Biochemist: The target, a HugZ family protein from Clostridium, has a glutamate right beside its N-terminus, at the site where this nanobody sits.

Target sequence: MENLIKNNKTLIISSLDKENNAKISYSPFVYMNNKLYIYISKVAEHYNNILNNGNISVMIIEDEKDAKVTFARNRVSFTGKATRIEDDEEIFSEFSKKQGENIMNMLRKMDFNIFEIVIEKGRYVEGFGKAFDIRNENNELILEHVKLDKNHSN

Starting nanobody, numbered sequentially rather than by an antibody scheme: QVQLVESGGGLVQTGDSLRLSCAASGRTGSLSAMGWFRQAPGKERELVAAIIISINVLYYADFAKGRFTISRDNAKNMLYLRMSSLKPEDTAVYYCAAGVEEKSLGNMKNADYWGQGTQVTVSS

Structure prediction before any mutation:
């Protein structure tokens, strides 16, 4: 899980529009203090979707080129509550470390805002047969090994 | 090089609580994960709980859920295991372990550093 978060600069977002249709997008992200932060343009569809309904899911997945088996790519997904927050220099410092200082300085002059994602639950999958549920207890993320039901009798 | 020293083991009664401590020293900045293992007589060593340090993500074995709490003091390089509602089947030698590379929870058995262990005995 640590390598997925470290090696990926963006995450995939699932959000709902005003008609409750599922929409897919992506954003630059940082992970800090057991939360996710994304940086979203005000003119993008997902900005309004997330602002109106902060109940979202996100995924970080290893690149296909790095996967030994394409249907067993290492991945983590989270379900959480996204809220727009005020600009924060500590969060921007983390964005600059991850995304690059020049790019972040340029985006900060544009119509972007930070959204904080409080993680509620998730799932981490590593290869075959290594699956973990993720839950949040008092801002601590806890992995729990998923027990596979191998009962073929239904 | 990292040294791990456990403390806080002992003899307790069923239902008691106990806190294990692990002091880490040396090049602790290279650690990516720390955890507690236990080994009862005649059994294989098993993972009890772990923490992925860089992202502060925790893991508990099924038998530990709701009874045990892992925590870390980053400033002191201390790892803790608070055990409550202890049962005779929790009787084991408890080991502190640490890895320097990103370790999946399934790979913690191959941790790079191990403590000497501390005995926990739970009487009925």
């Amino acid at each position: 899980m640590e390598n997925l978060i470290k090696n990926n600069k963006t995450l995939i977002i699932s959000s709902l529009d005003k008609e409750n249709n599922a929409k897919i997008s992506y954003s630059p992200f940082v992970y800090m203090n057991n939360k996710l932060y994304i940086y979203i343009s005000k003119v993008a569809e997902h900005y309004n979707n997330i602002l109106n309904n902060g109940n979202i899911s996100v995924m970080i997945i290893e690149d296909e080129k790095d996967a030994k088996v394409t249907f067993a790519r290492n991945r983590v997904s989270f379900t959480g509550k996204a809220t727009r927050i005020e600009d924060d220099e500590e969060i921007f410092s983390e964005f600059s470390k991850k995304q690059g200082e020049n790019i972040m300085n340029m985006l900060r002059k544009m119509d972007f805002n930070i959204f904080e994602i409080v993680i509620e639950k998730g799932r981490y999958v590593e290869g075959f047969g290594k699956a973990f549920d993720i839950r949040n207890e008092n801002n601590e993320l806890i992995l729990e090994h998923v027990k596979l039901d191998k009962n073929h009798s239904n | 090089q990292v040294q791990l020293v456990e403390s806080g083991g002992g003899l307790v009664q069923t239902g008691d609580s106990l806190r294990l401590s692990c002091a880490a020293s040396g090049r602790t900045g290279s650690l990516s994960a720390m955890g507690w293992f236990r080994q009862a007589p005649g059994k294989e060593r098993e993972l009890v709980a772990a923490i992925i340090i860089s992202i502060n993500v925790l893991y508990y074995a099924d038998f530990a859920k709701g009874r045990f709490t892992i925590s870390r003091d980053n400033a002191k390089n201390m790892l803790y295991l608070r055990m409550s509602s202890l049962k005779p089947e929790d009787t084991a030698v408890y080991y502190c372990a640490a890895g320097v590379e990103e370790k999946s929870l399934g790979n913690m058995k191959n941790a790079d550093y191990w403590g000497q262990g501390t005995q926990v005995t739970v009487s009925s």

Structural biologist: That is Glu2. The nanobody's CDR2 reaches it and also pairs, backbone to backbone, with the target strand at Leu141 and Leu143. All structures and binding changes here are computed, not measured.

Biochemist: Would Ser54Thr and Val57Arg in CDR2, with Ser104Thr in CDR3, disrupt binding?

Structural biologist: Yes, severely, in the prediction; no reliable complex emerges. Ser54 normally hydrogen-bonds to target Glu2, and Val57 nestles against target Met1, Leu141 and Leu143. That greasy patch may reject arginine's charge.

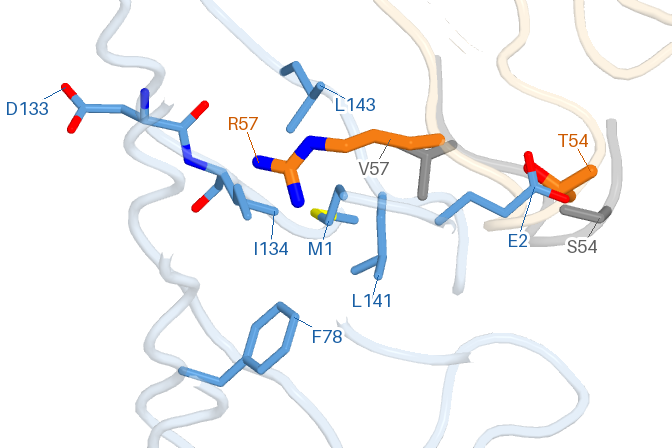
Val57Arg and Ser54Thr overlaid on the earlier pose, with old side chains gray, new ones orange and target residues, including Met1, Glu2 and Leu143, blue. These views use one predicted model apiece and draw its polar contacts as dashes; the text goes by what most predictions agree on, which may be fewer bonds.

Biochemist: Better or worse after Ile55Val, Leu58Ala and Glu102Trp?

Structural biologist: Far worse, computationally, again without a dependable pose. Ile55 normally touches target Met1, Glu2, Ile5 and Tyr31, Leu58 makes the strand pairing, and Glu102 hydrogen-bonds to the target's N-terminal residues. Any of the swaps could be responsible.

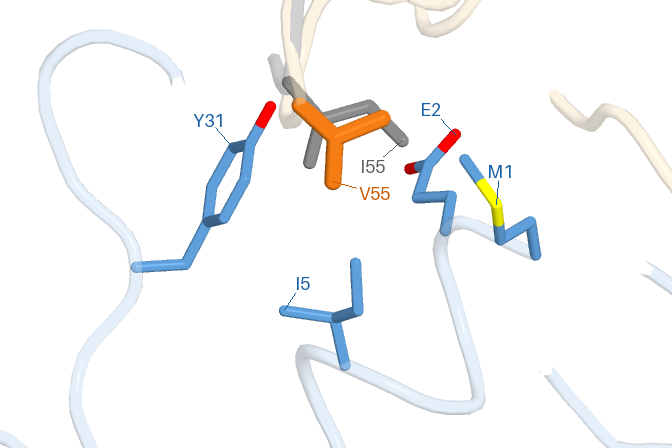
Ile55Val beside target Met1, Glu2, Ile5 and Tyr31.

Biochemist: Sort Ser104Lys with Asn107Asp: stronger, weaker or no change?

Structural biologist: Essentially no predicted change. Both CDR3 residues only graze the target, around Lys130, and neither replacement finds a lasting partner. The starting design remains our template, the best so far.

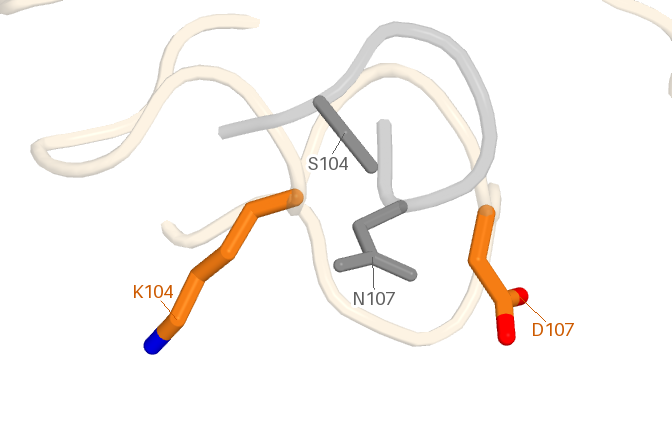
Ser104Lys and Asn107Asp, with the old binder overlaid on the new pose.

Biochemist: Would Ser32Tyr in CDR1, with Ser54Arg and Ser104Leu, hurt binding?

Structural biologist: Yes, it is predicted to weaken. Tyr32 now leans on target Glu2, Arg54 replaces serine's hydrogen bond to Glu2 with a salt bridge, and Leu104 reaches target Phe132. These apparent gains don't explain the decline.

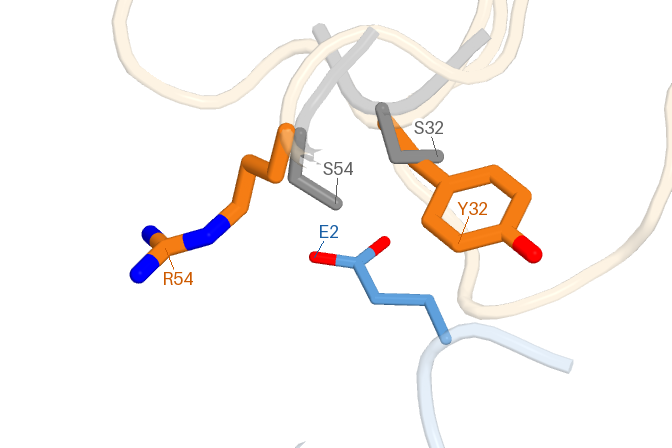
Ser54Arg and Ser32Tyr near target Glu2.

Biochemist: Better or worse with Ser54Arg and Asn56His?

Structural biologist: Better, by prediction, so this becomes the template. Arg54 again pairs its positive charge with target Glu2, while position 56 trades a backbone hydrogen bond with target Asn34 for a hydrogen bond to target Glu140. Both acids now have suitable partners. Since the previous variant also has Arg54, I can't credit arginine alone.

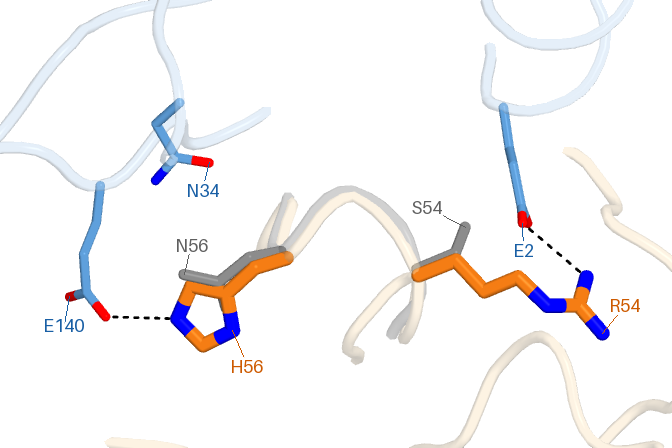
Asn56His and Ser54Arg with target Glu2, Asn34 and Glu140.

Biochemist: Which bin for Arg54Tyr with Leu58Thr?

Structural biologist: Much weaker in the model, which cannot place the nanobody with confidence. Tyrosine has no charge to offer target Glu2, and threonine is shorter and more polar than the leucine lying against target Glu140. Either could matter.

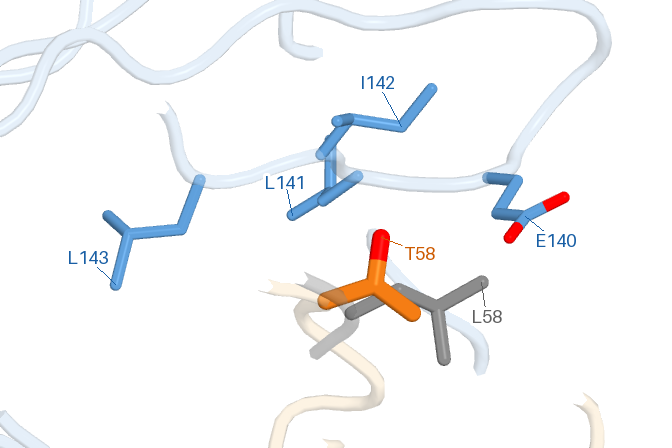
Leu58Thr beside target Glu140 through Leu143.

Biochemist: Would Val57Ile with Leu58Met disrupt binding?

Structural biologist: Yes, badly, according to the prediction. Both keep their predecessors' contacts, but His56 loses target Glu140, and Leu105 in CDR3 loses target Phe132. Perhaps this stretch fits so closely that even conservative swaps displace other residues.

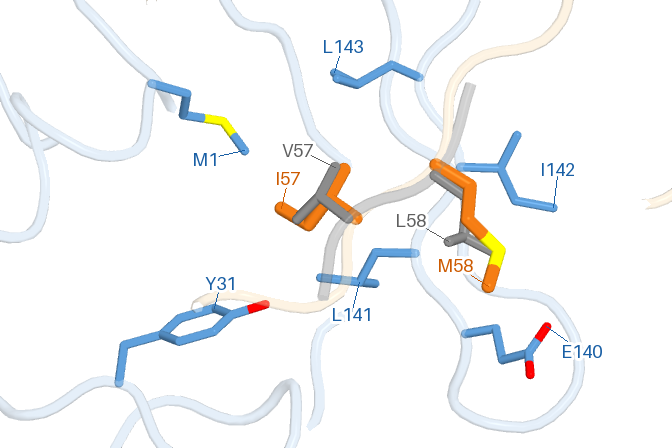
Leu58Met and Val57Ile near target Met1, Glu140, Leu141 and Leu143.

Biochemist: Does it bind better or worse after Leu58Ile and Glu102Asp?

Structural biologist: Worse, the model suggests. Ile58 preserves the strand pairing but no longer rests on target Glu140. The shorter Asp102 hydrogen-bonds to target Asn3 but gives up glutamate's bonds to the N-terminal backbone.

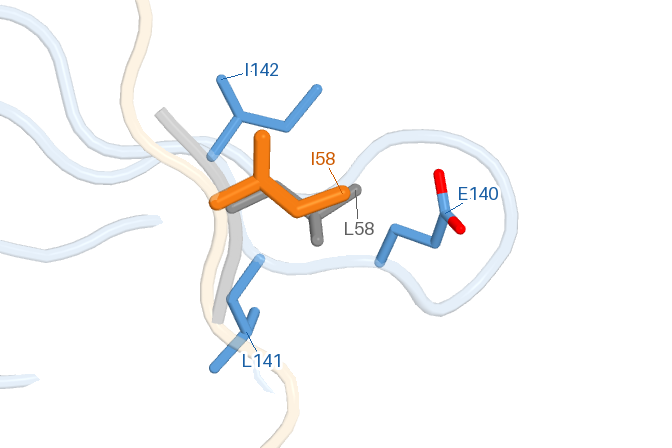
Leu58Ile beside target Glu140, Leu141 and Ile142.

Biochemist: Stronger, weaker or unchanged for Ala33Ile in CDR1 with Ile52Leu in CDR2?

Structural biologist: Stronger, as computed, and both swaps join the template. Position 33 has no stable target contact before or after. Position 52 leaves target Glu2 and just brushes Leu143, while the nanobody's Glu102 loses its hold on target Met1 and Glu2. The contacts don't account for the gain; better packing within the nanobody is one guess.

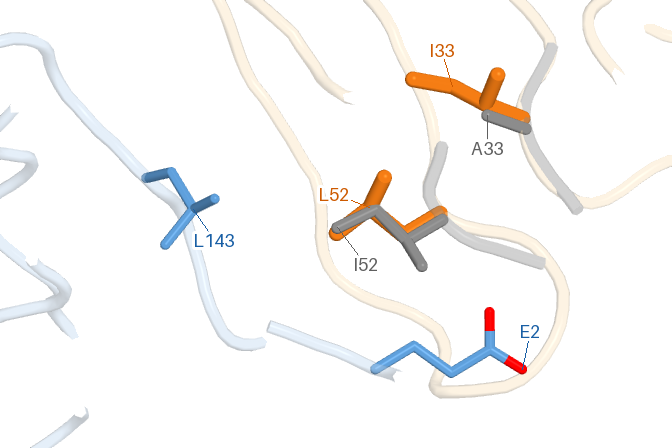
Ile52Leu and Ala33Ile with target Glu2 and Leu143.

Biochemist: Would Leu58Met, Tyr59Glu and Gly106Lys impair binding?

Structural biologist: Yes, the predicted loss is large. Met58 keeps leucine's contacts, but Glu59 only skims target Leu143, where tyrosine's ring had packed, and a charge probably suits that surface poorly. Lys106 reaches target His145 and Glu102 regains the N-terminal backbone, yet framework Lys65 loses its salt bridge to target Glu144, and Leu105 leaves target Phe132.

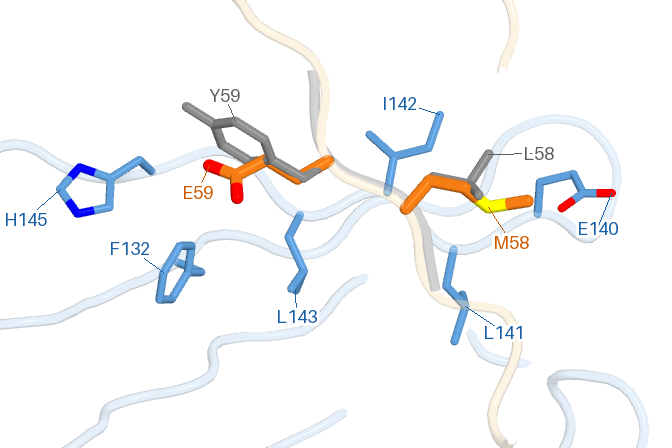
Leu58Met and Tyr59Glu near target Phe132, Glu140, Leu143 and His145.

Biochemist: Better or worse with Ser32Thr, Leu52Ile and Leu58Ile?

Structural biologist: Predicted to be worse. Thr32, like serine, hardly meets target Glu2, and restoring Ile52 restores its packing on Glu2. Ile58 shifts from target Glu140 to Ile142, and framework Asp62 loses its salt bridge to target Lys147. Both the reversion and the changed strand fit are suspects.

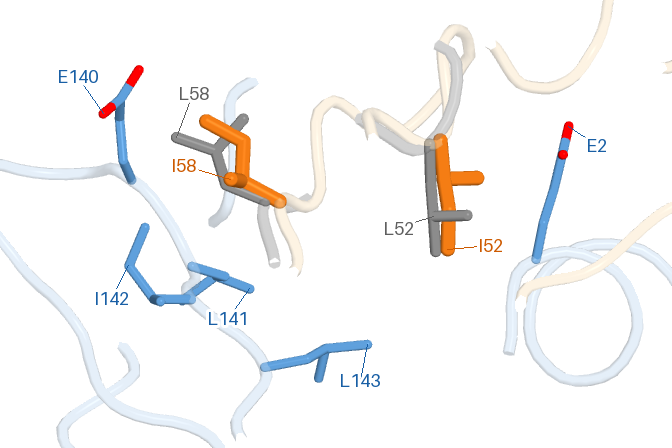
Leu58Ile and Leu52Ile with target Glu2, Glu140, Ile142 and Leu143.

Biochemist: How would you sort Arg54Lys with Leu58Ser?

Structural biologist: As a far weaker predicted binder. Lys54 still touches target Glu2 but makes no salt bridge, so positive charge doesn't guarantee one. Ser58 swaps packing on target Glu140 for a hydrogen bond, while His56 loses its own bond to that glutamate.

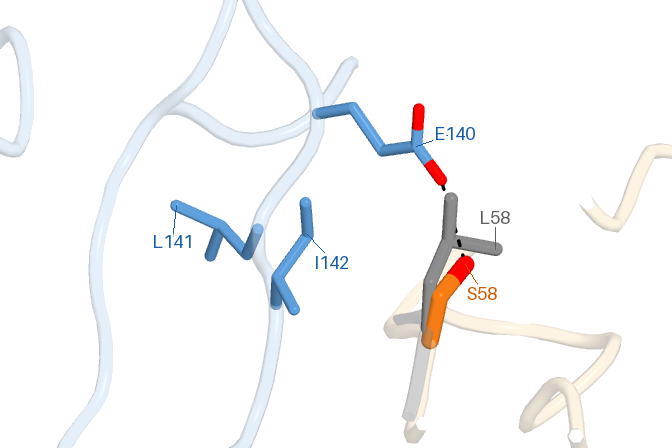
Leu58Ser beside target Glu140, Leu141 and Ile142.

Biochemist: Would Glu102Gly, Leu105Val and Gly106Thr, all in CDR3, disrupt binding?

Structural biologist: No, they enhance predicted binding, and the template takes all three. Gly102 gives up the hydrogen bond to target Asn3, and Val105 keeps target Phe132 while releasing Leu143. Where glycine only grazed target Lys130, Thr106 packs against Lys130 and Phe132 and hydrogen-bonds to Glu126. Its methyl and hydroxyl plausibly suit this mixed surface, though its contribution isn't isolated.

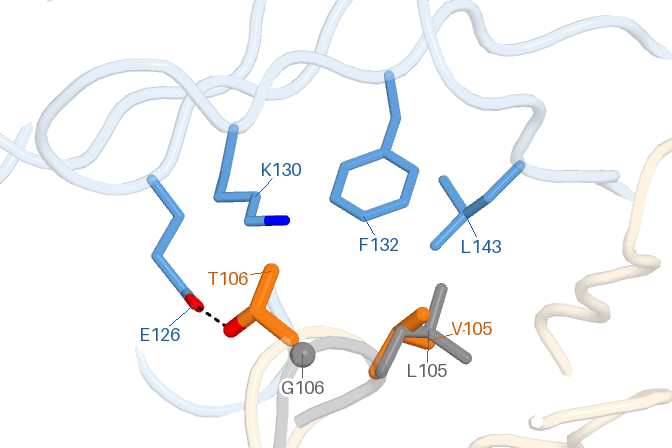
Gly106Thr and Leu105Val with target Glu126, Lys130, Phe132 and Leu143.

Biochemist: Better or worse after Arg54Pro, Leu58Ile and Gly102Asn?

Structural biologist: Much worse, in the calculation. Proline forfeits the salt bridge to target Glu2 and may strain the loop, while Ile58 again moves from target Glu140 to Ile142. Asn102 recovers a hydrogen bond to target Asn3, apparently too little to compensate.

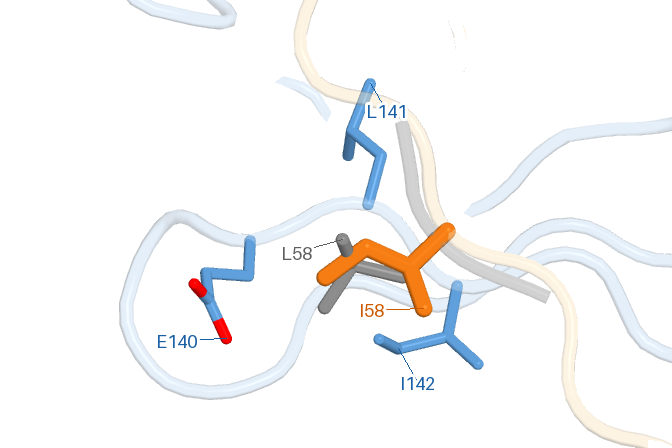
Leu58Ile alongside target Glu140, Leu141 and Ile142.

Biochemist: Which bin suits Ile55Val, Leu58Ser and Thr106Trp?

Structural biologist: Weaker, by a wide predicted margin. The shorter Val55 no longer reaches target Met1 or Ile5. Ser58 again bonds to target Glu140 as His56 lets go. Trp106 spreads onto target Ala131 and His145 but sacrifices the hydrogen bond to Glu126.

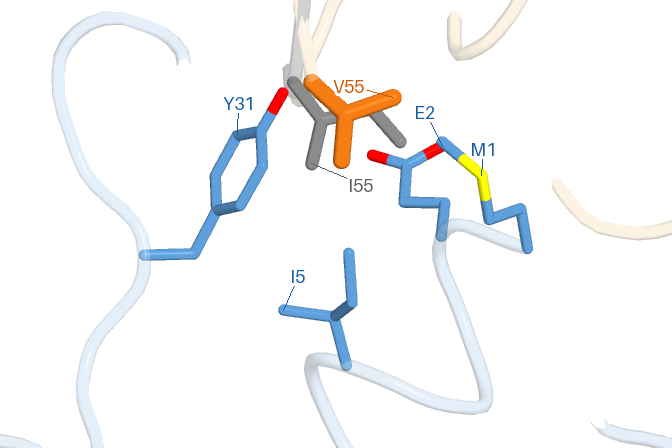
Ile55Val against target Met1, Glu2, Ile5 and Tyr31.

Biochemist: Would Tyr59Gly, Gly102Met and Val105Thr disrupt binding?

Structural biologist: Yes, drastically in the model, leaving no trustworthy pose. Glycine removes the ring that covers target Phe132, Leu143 and His145, and Thr105 brings a hydroxyl to where valine meets Phe132. Losing that nonpolar cover is a plausible cause, though Met102 also adds bulk near target Asn3.

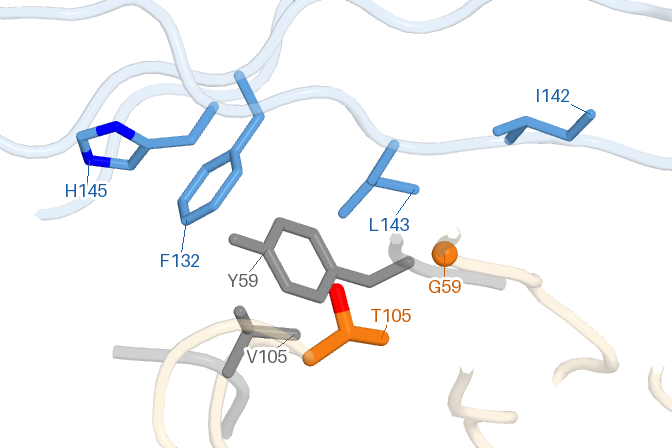
Tyr59Gly and Val105Thr near target Phe132, Leu143 and His145.

Biochemist: Which design is best overall?

Structural biologist: The template carrying Ala33Ile, Ile52Leu, Ser54Arg, Asn56His, Glu102Gly, Leu105Val and Gly106Thr. Its modelled interface is confident, and it is predicted to bind far better than the start.

Final sequence: QVQLVESGGGLVQTGDSLRLSCAASGRTGSLSIMGWFRQAPGKERELVAAILIRIHVLYYADFAKGRFTISRDNAKNMLYLRMSSLKPEDTAVYYCAAGVEGKSVTNMKNADYWGQGTQVTVSS

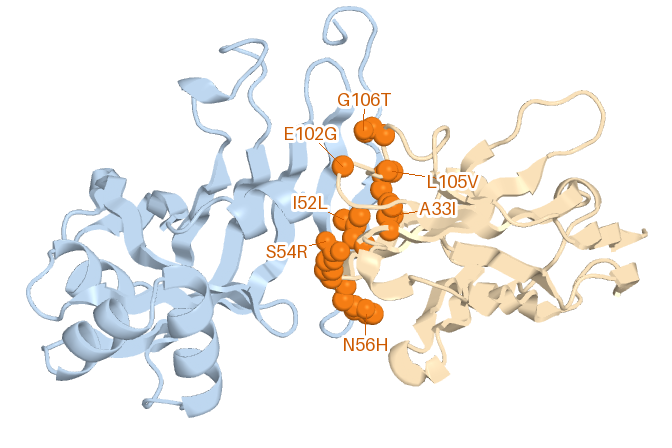
The final complex, with the target pale blue, the nanobody pale orange and side chains that differ from the start as orange spheres.

Biochemist: So what does this target want from a binder?

Structural biologist: The predictions favor a CDR2 that pairs with the target strand and presents closely fitting hydrophobic side chains: Ile55 against target Met1, Ile5 and Tyr31, Val57 against Met1, Leu141 and Leu143, Leu58 against Glu140, and aromatic Tyr59 over Phe132, Leu143 and His145.

Around that core, they favor partners for the target's charges: Arg54 for Glu2, His56 for Glu140, Asp62 for Lys147 and Glu101 for Lys6. In CDR3, they favor compact Val105 and Thr106 on target Phe132, with threonine's hydroxyl reaching Glu126. Gly102, Ile33 and Leu52 belong to the favored combination despite little direct contact.

They argue against putting charge on the hydrophobic patches, shrinking Ile55 or Tyr59, and replacing Arg54 or Leu58. Every variant that alters Leu58 fares worse, even with the backbone pairing intact, although each carries other swaps too.